User: A phenylalanine lies at the heart of the patch this nanobody covers on a helix-turn-helix domain protein from Alienimonas californiensis. How does the binder meet it?

Target: MLSPFPPVESNDPFRVLLTPREAADVLGISERKLRDVTVPHGNLPRVMVGRCVRYRPAALEAWAAGREEAAAGDD

Starting nanobody: QVQLQESGGGTVQPGGSLKLSCSAAPESFRKLGVMGWFRQAPGQEREFVAGISLRLKLTYYADSVKGRFTISRDNAMNAVYLQMNSVKAEDTAVYYCAAADYLPESSSPESFDYWGQGTQVTVSS

Co-folded model of the target and the binder:
Amino acid sequence: MLSPFPPVESNDPFRVLLTPREAADVLGISERKLRDVTVPHGNLPRVMVGRCVRYRPAALEAWAAGREEAAAGDD
Amino acid sequence: QVQLQESGGGTVQPGGSLKLSCSAAPESFRKLGVMGWFRQAPGQEREFVAGISLRLKLTYYADSVKGRFTISRDNAMNAVYLQMNSVKAEDTAVYYCAAADYLPESSSPESFDYWGQGTQVTVSS
Repeated sequence: MLSPFPPVESNDPFRVLLTPREAADVLGISERKLRDVTVPHGNLPRVMVGRCVRYRPAALEAWAAGREEAAAGDD
Repeated sequence: QVQLQESGGGTVQPGGSLKLSCSAAPESFRKLGVMGWFRQAPGQEREFVAGISLRLKLTYYADSVKGRFTISRDNAMNAVYLQMNSVKAEDTAVYYCAAADYLPESSSPESFDYWGQGTQVTVSS
């Protein structure tokens, strides 16, 4: 059973899910690094469509923004 | 509060081209997650046209403009551009620059936080 599954007829461009390769390209990192930062190994949320991992663009953007804040001033 | 400045509107013949631009102050541009364009024709609701993530390498287009319009960013000018090619009469509208602090979960106007004043684009023969 596929869950959660995006609607076949979704026309909203912001609701399109990304594959791991696409998400890694968007973030400028390797797929290995992407896996390492993705739940449960890290804090980047994922979406499971059956056995396939997918990513919401809004989740990638929020994760990237949090990394900018950590890199910019902490530690 | 982010202030957006649009320019580039005007009259263009069917099949022609026009380039819209939208800029923000550098400090605003650096913290926005998305900028883009909506349009509104008389008697119609405001509809999404195109958007670009300022943090990711992602662009977004309404189906009605795919292949004809291109959105791009210019970090040196703190601006985004909408290149409108192969324009049609149905592209006639007021075009609004819009932005948000984070990439939205939908293309609804309610998902965008900041708005420009609008610039008229008229496609006429």

Reply: That is target Phe14, surrounded by binder Phe48, Tyr60 and CDR3. Nearby, CDR2 lies against target Val26, Leu60 and Glu61. Numbering runs sequentially along each chain, without an antibody scheme. All structures and outcomes here are computational predictions, not experimental measurements.

User: What does Ser107Pro do in CDR3?

Reply: The calculation disfavors it. Ser107 hydrogen-bonds to target Asp12 through both side chain and backbone. Proline has neither a hydroxyl nor a backbone NH, which may explain why the mutant cannot be placed reliably.

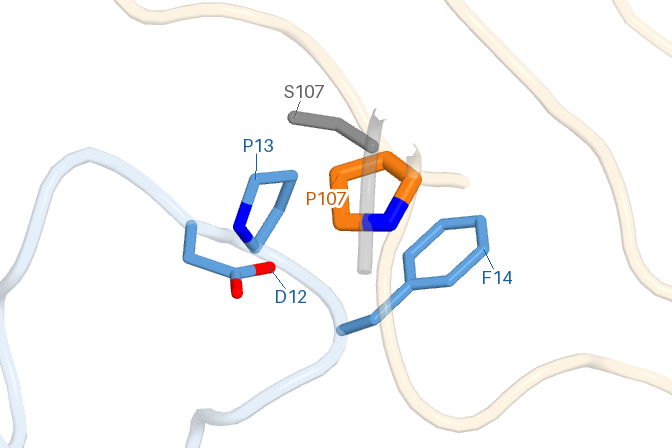
Ser107Pro beside target Asp12, Pro13 and Phe14, with the old side chain gray, the new one orange and target residues blue. In every panel, a dashed line is a polar contact in that particular model; the discussion ignores those that don't recur across predictions.

User: And Leu103Glu/Glu105Thr/Ser107Arg?

Reply: Predicted affinity decreases, and the binding geometry becomes uncertain. Leu103 normally rests on target Phe14, Pro57, Ala58 and Glu61, a mostly nonpolar pocket whose one charge could repel glutamate. The mutant also gives up Ser107's hydroxyl and Glu105's salt bridge to target Arg56, so the cause is unresolved.

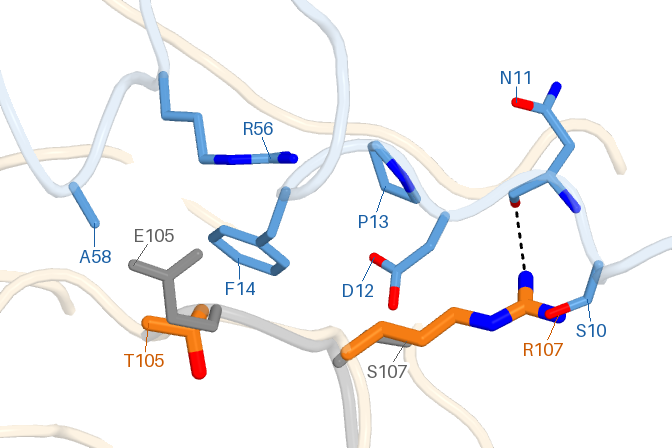
Ser107Arg and Glu105Thr near target Asp12, Phe14 and Arg56.

User: How about Gly33Tyr/Leu103Arg/Ser106Leu?

Reply: It is predicted to be very harmful, with no dependable pose. Arginine brings a charge to Leu103's pocket, probably costly to bury. Gly33 only grazes target Glu61, and Ser106 target Asp12 and Phe14, but larger replacements could also contribute.

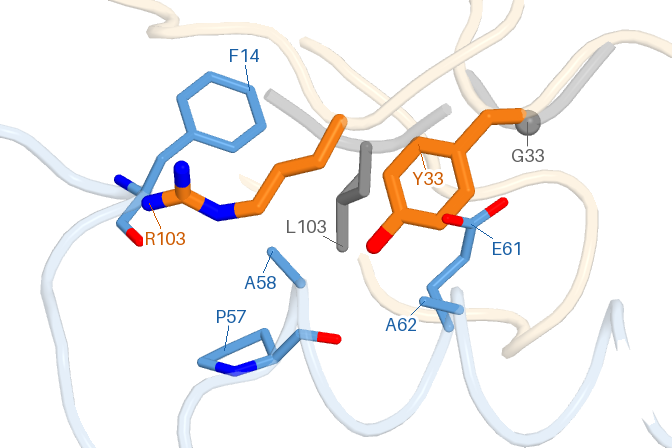
Leu103Arg and Gly33Tyr, overlaid on the earlier pose, near target Phe14, Pro57 and Glu61.

User: What about Leu56Ile/Tyr102Gln/Pro104Asp?

Reply: This is predicted to be harmless but no improvement, so the start remains the working design. Ile56 keeps leucine's contacts with target Val26, Leu60 and Glu61. Gln102 lets go of target Glu61, as does Leu103's backbone, and Asp104 only brushes target Phe14. New contacts may compensate, including a backbone hydrogen bond from binder Lys57 to target Val26.

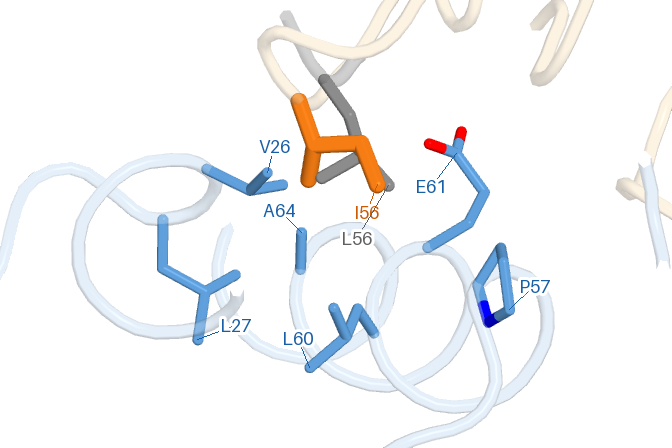
Leu56Ile among target Val26, Leu27, Leu60 and Glu61.

User: And Leu58Gly/Tyr60Ser/Asp101Gly?

Reply: It underperforms badly in silico and finds no convincing placement. Leu58 covers target Leu18, Val26 and Pro57, while Tyr60 covers target Pro13 and Phe14. Shrinking both plausibly strips away hydrophobic packing, though replacing Asp101, which hardly reaches the target, might also alter CDR3's shape.

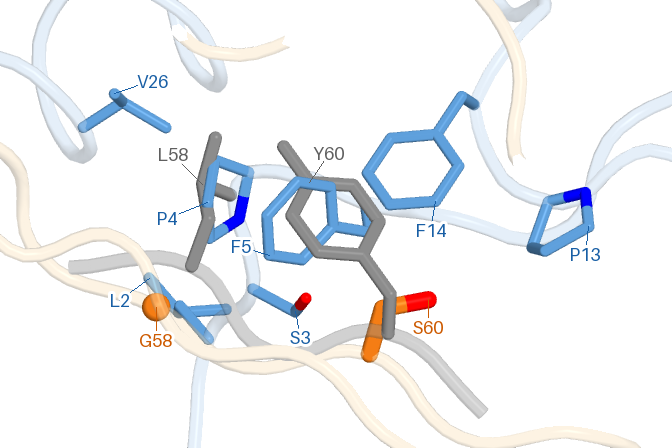
Tyr60Ser and Leu58Gly near target Pro13, Phe14 and Val26.

User: What does Leu103Phe do?

Reply: Predicted affinity increases, and this becomes the working design. The ring meets the same target residues as leucine, Phe14, Pro57, Ala58 and Glu61, and may fill that pocket more fully. Position 103 loses its backbone hydrogen bond to target Glu61, while binder Ser53 gains a bond to that glutamate.

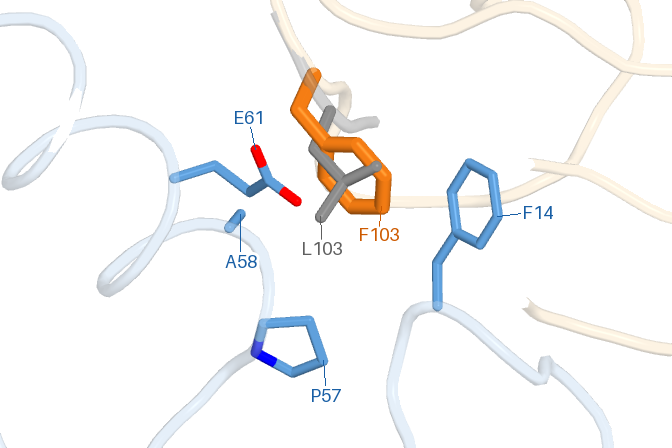
Leu103Phe against target Phe14, Pro57, Ala58 and Glu61.

User: From there, Phe103Gly/Ser106Thr/Ser107Pro?

Reply: The calculation strongly disfavors it, leaving the pose unclear. Glycine would empty the pocket beside target Phe14, and proline removes Ser107's means of bonding to target Asp12, a mutation already unfavorable alone. Thr106's share is unknown.

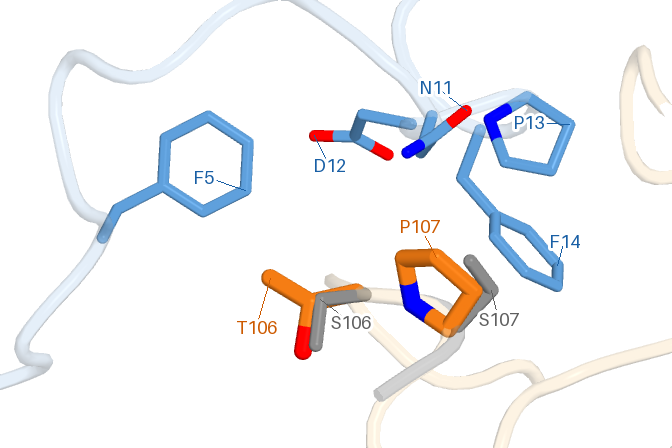
Ser107Pro and Ser106Thr near target Asp12, Pro13 and Phe14.

User: What happens with Met35Thr/Ser53Thr/Arg55Gly?

Reply: It is predicted to destabilize the complex. Thr53 keeps the hydrogen bond to target Glu61, and position 35 stays off the interface. Gly55 loses arginine's packing on target Ala65 and salt bridge to target Glu68. Binder Phe103 also slips off target Glu61, and Glu105 parts from target Arg56. These losses may outweigh gains such as Leu56's backbone bond to target Glu61.

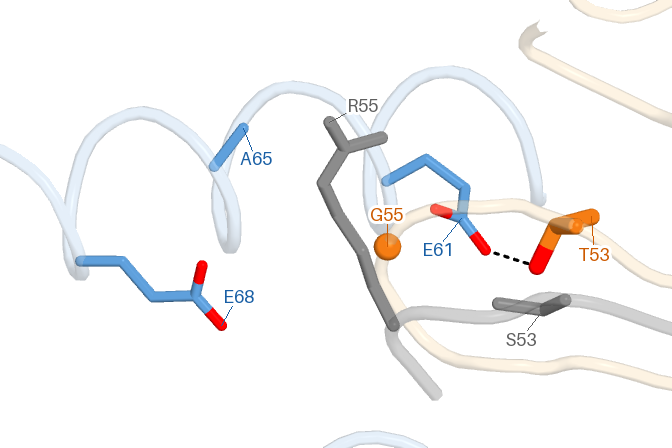
Arg55Gly and Ser53Thr near target Glu61, Ala65 and Glu68.

User: And Leu56Met/Tyr60Val/Pro104Tyr?

Reply: Predicted affinity falls sharply, and no trustworthy arrangement emerges. Valine cannot match Tyr60's reach across target Pro13, Phe14 and Pro57, tyrosine at 104 could crowd target Phe14, and methionine is more flexible than the leucine against target Val26. Any of these might be responsible.

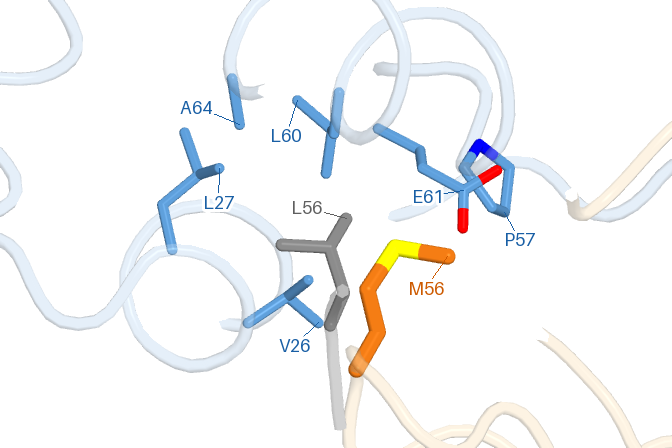
Leu56Met among target Val26, Leu27, Leu60 and Glu61.

User: How does Ser53Gly/Ser106Pro/Ser107Asp fare?

Reply: It underperforms by a wide margin in silico, without a well-defined pose. Gly53 lacks the hydroxyl that bonds to target Glu61, Pro106 constrains the loop, and Asp107 would face a like charge in target Asp12. Repulsion is plausible, though nothing isolates it.

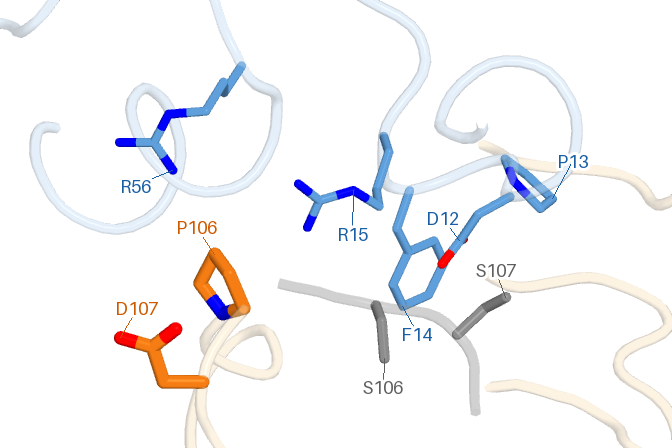
Ser106Pro and Ser107Asp, overlaid on the earlier pose, near target Asp12, Phe14 and Arg15.

User: What about Phe103Pro/Glu105Ser/Ser107Pro?

Reply: It is predicted to destabilize the complex severely, and its docking is uncertain. The mutant gives up the ring beside target Phe14, the salt bridge to target Arg56 and the serine that holds target Asp12. The added prolines may also distort CDR3.

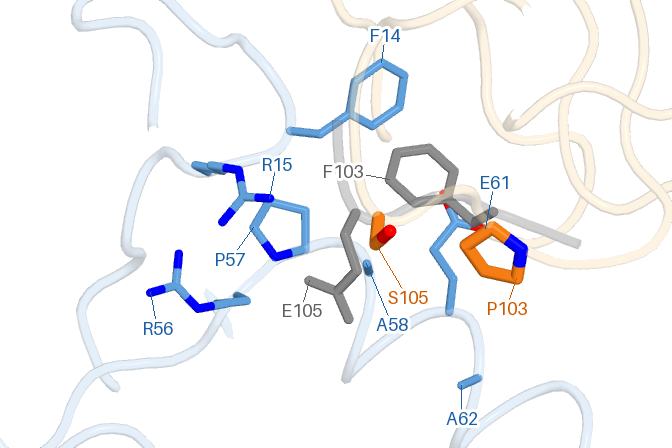
Phe103Pro and Glu105Ser near target Phe14, Arg56 and Ala58.

User: And Leu56Phe/Leu58Ile/Phe103Asp?

Reply: The calculation weighs heavily against it and yields no reliable interface. Asp103 would put a short acid in the nonpolar pocket next to target Glu61. Reshaping the leucines that lie on target Val26 could hurt too.

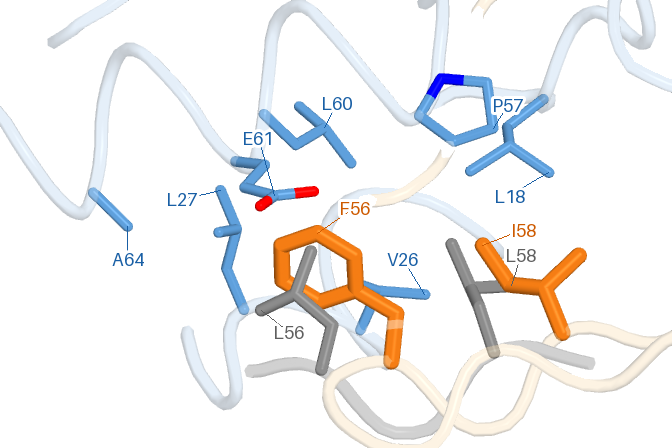
Leu56Phe and Leu58Ile near target Leu18, Val26 and Leu60.

User: What does Tyr60Asn do?

Reply: It is predicted to be harmful. Asparagine still touches target Pro13 and Phe14 but no longer reaches target Pro57, and binder Ser53 loses its bond to target Glu61. Although binder Leu58 picks up the Pro57 contact, a small amide probably covers this nonpolar surface less well than a ring.

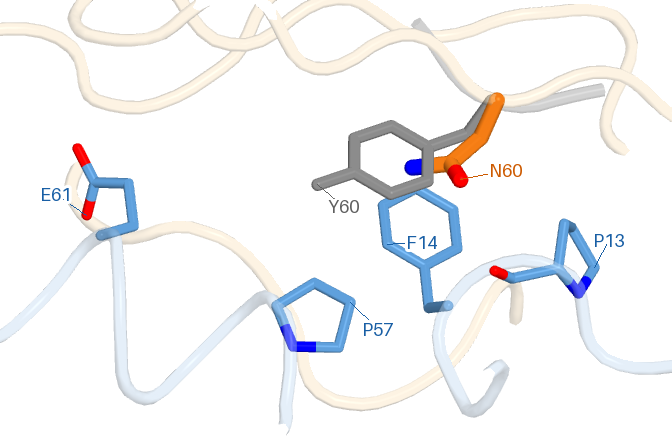
Tyr60Asn near target Pro13, Phe14 and Pro57.

User: How about Val34Phe/Asp101Thr/Ser106Tyr?

Reply: It outperforms the working design in silico and replaces it. Phe34, in CDR1, packs against target Phe14, which valine scarcely reached. Tyr106 lies on target Asp12 and Arg15, where serine offered little, and position 101 stays out of contact. Binder Lys57 gains a backbone bond to target Val26. The added aromatic surface may outweigh losing the Ser53 bond to target Glu61 and the Glu105 salt bridge, but no single mutation can be credited.

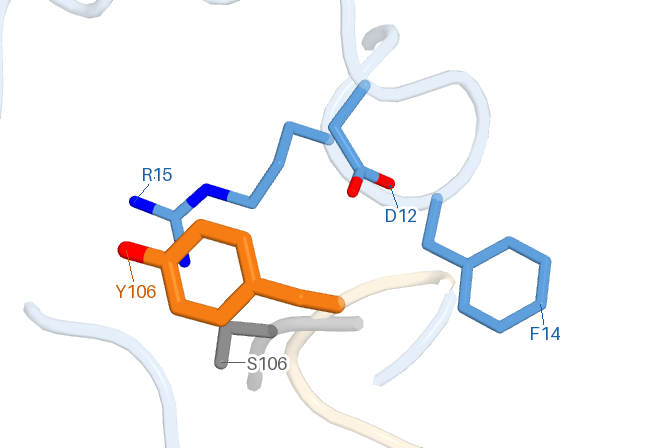
Ser106Tyr beside target Asp12, Phe14 and Arg15.

User: Then Phe34Tyr/Phe103Leu/Phe112Leu?

Reply: Predicted affinity decreases steeply. Tyr34 still meets target Phe14, but Leu112 no longer does. Leu103 loses target Ala58, and binder Tyr106 comes off target Asp12. Leucine was already less favorable at 103, and thinner packing around target Phe14 likely adds to the cost.

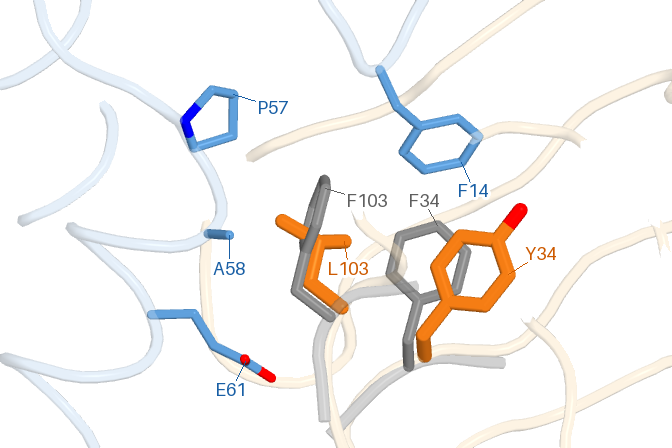
Phe103Leu and Phe34Tyr near target Phe14, Pro57, Ala58 and Glu61.

User: And Leu54Lys/Arg55Thr/Lys57Arg?

Reply: This is predicted to stabilize the complex greatly, and it becomes the working design. Arg55's salt bridges to target Glu61 and Glu68 disappear, and Arg57 lacks lysine's hold on target Val26. Instead, target Glu61 hydrogen-bonds to the backbones of Lys54, previously out of contact, Thr55 and Leu56, and to the Ser53 and Thr55 side chains. Thr55 also packs on target Ala64. CDR2 seems to cradle the carboxylate, which may be worth more than exposed salt bridges, though the mutations' separate roles are unknown.

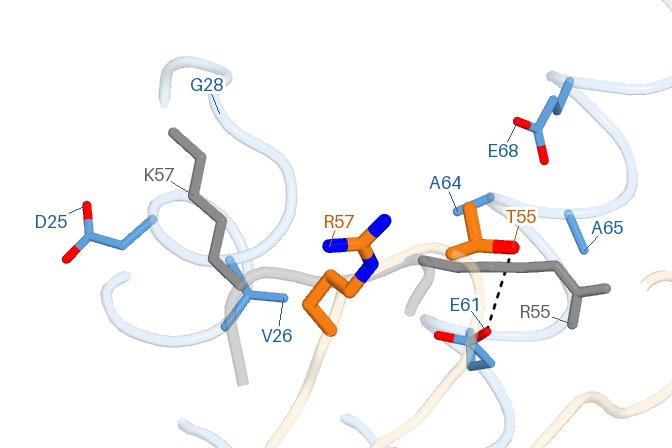
Arg55Thr and Lys57Arg near target Val26, Glu61, Ala64 and Glu68.

User: Which design comes out best overall?

Reply: That last mutant, which carries Val34Phe/Leu54Lys/Arg55Thr/Lys57Arg/Asp101Thr/Leu103Phe/Ser106Tyr. Its predicted affinity is far above the start's, and its interface is modelled with confidence.

Final nanobody: QVQLQESGGGTVQPGGSLKLSCSAAPESFRKLGFMGWFRQAPGQEREFVAGISKTLRLTYYADSVKGRFTISRDNAMNAVYLQMNSVKAEDTAVYYCAAATYFPEYSSPESFDYWGQGTQVTVSS

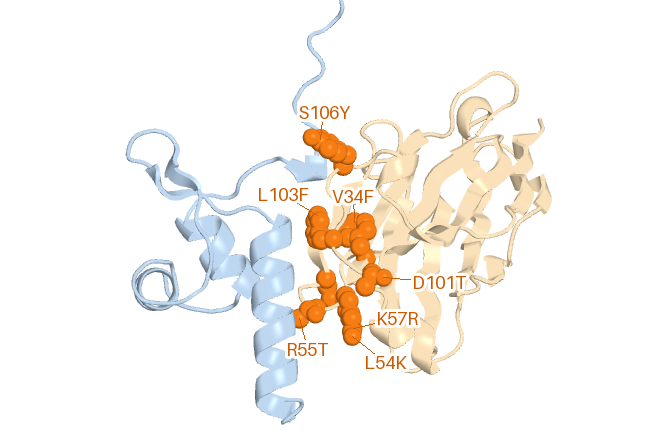
The final complex, with the target pale blue, the binder pale orange and side chains that differ from the start as orange spheres.

User: So what does this target want from a binder?

Reply: The predictions favor enclosing target Phe14 with rings, here binder Phe34, Phe48, Tyr60, Phe103, Pro104 and Phe112. Single mutations support phenylalanine over leucine at 103 and tyrosine over asparagine at 60. Target Glu61 suits backbone NH groups and small hydroxyl side chains across binder positions 53 to 56. Aliphatic side chains at 56 and 58 cover the patch around target Val26. Target Asp12 pairs with Ser107, with Tyr106 lying alongside on target Arg15.

The calculations argue against proline at 107 and, less directly because those mutations come in combinations, against charges, glycine or proline at 103 and smaller side chains around target Phe14. Salt bridges to target Arg56 and Glu68 appear dispensable when the packing and the hydrogen bonds to target Glu61 are in place.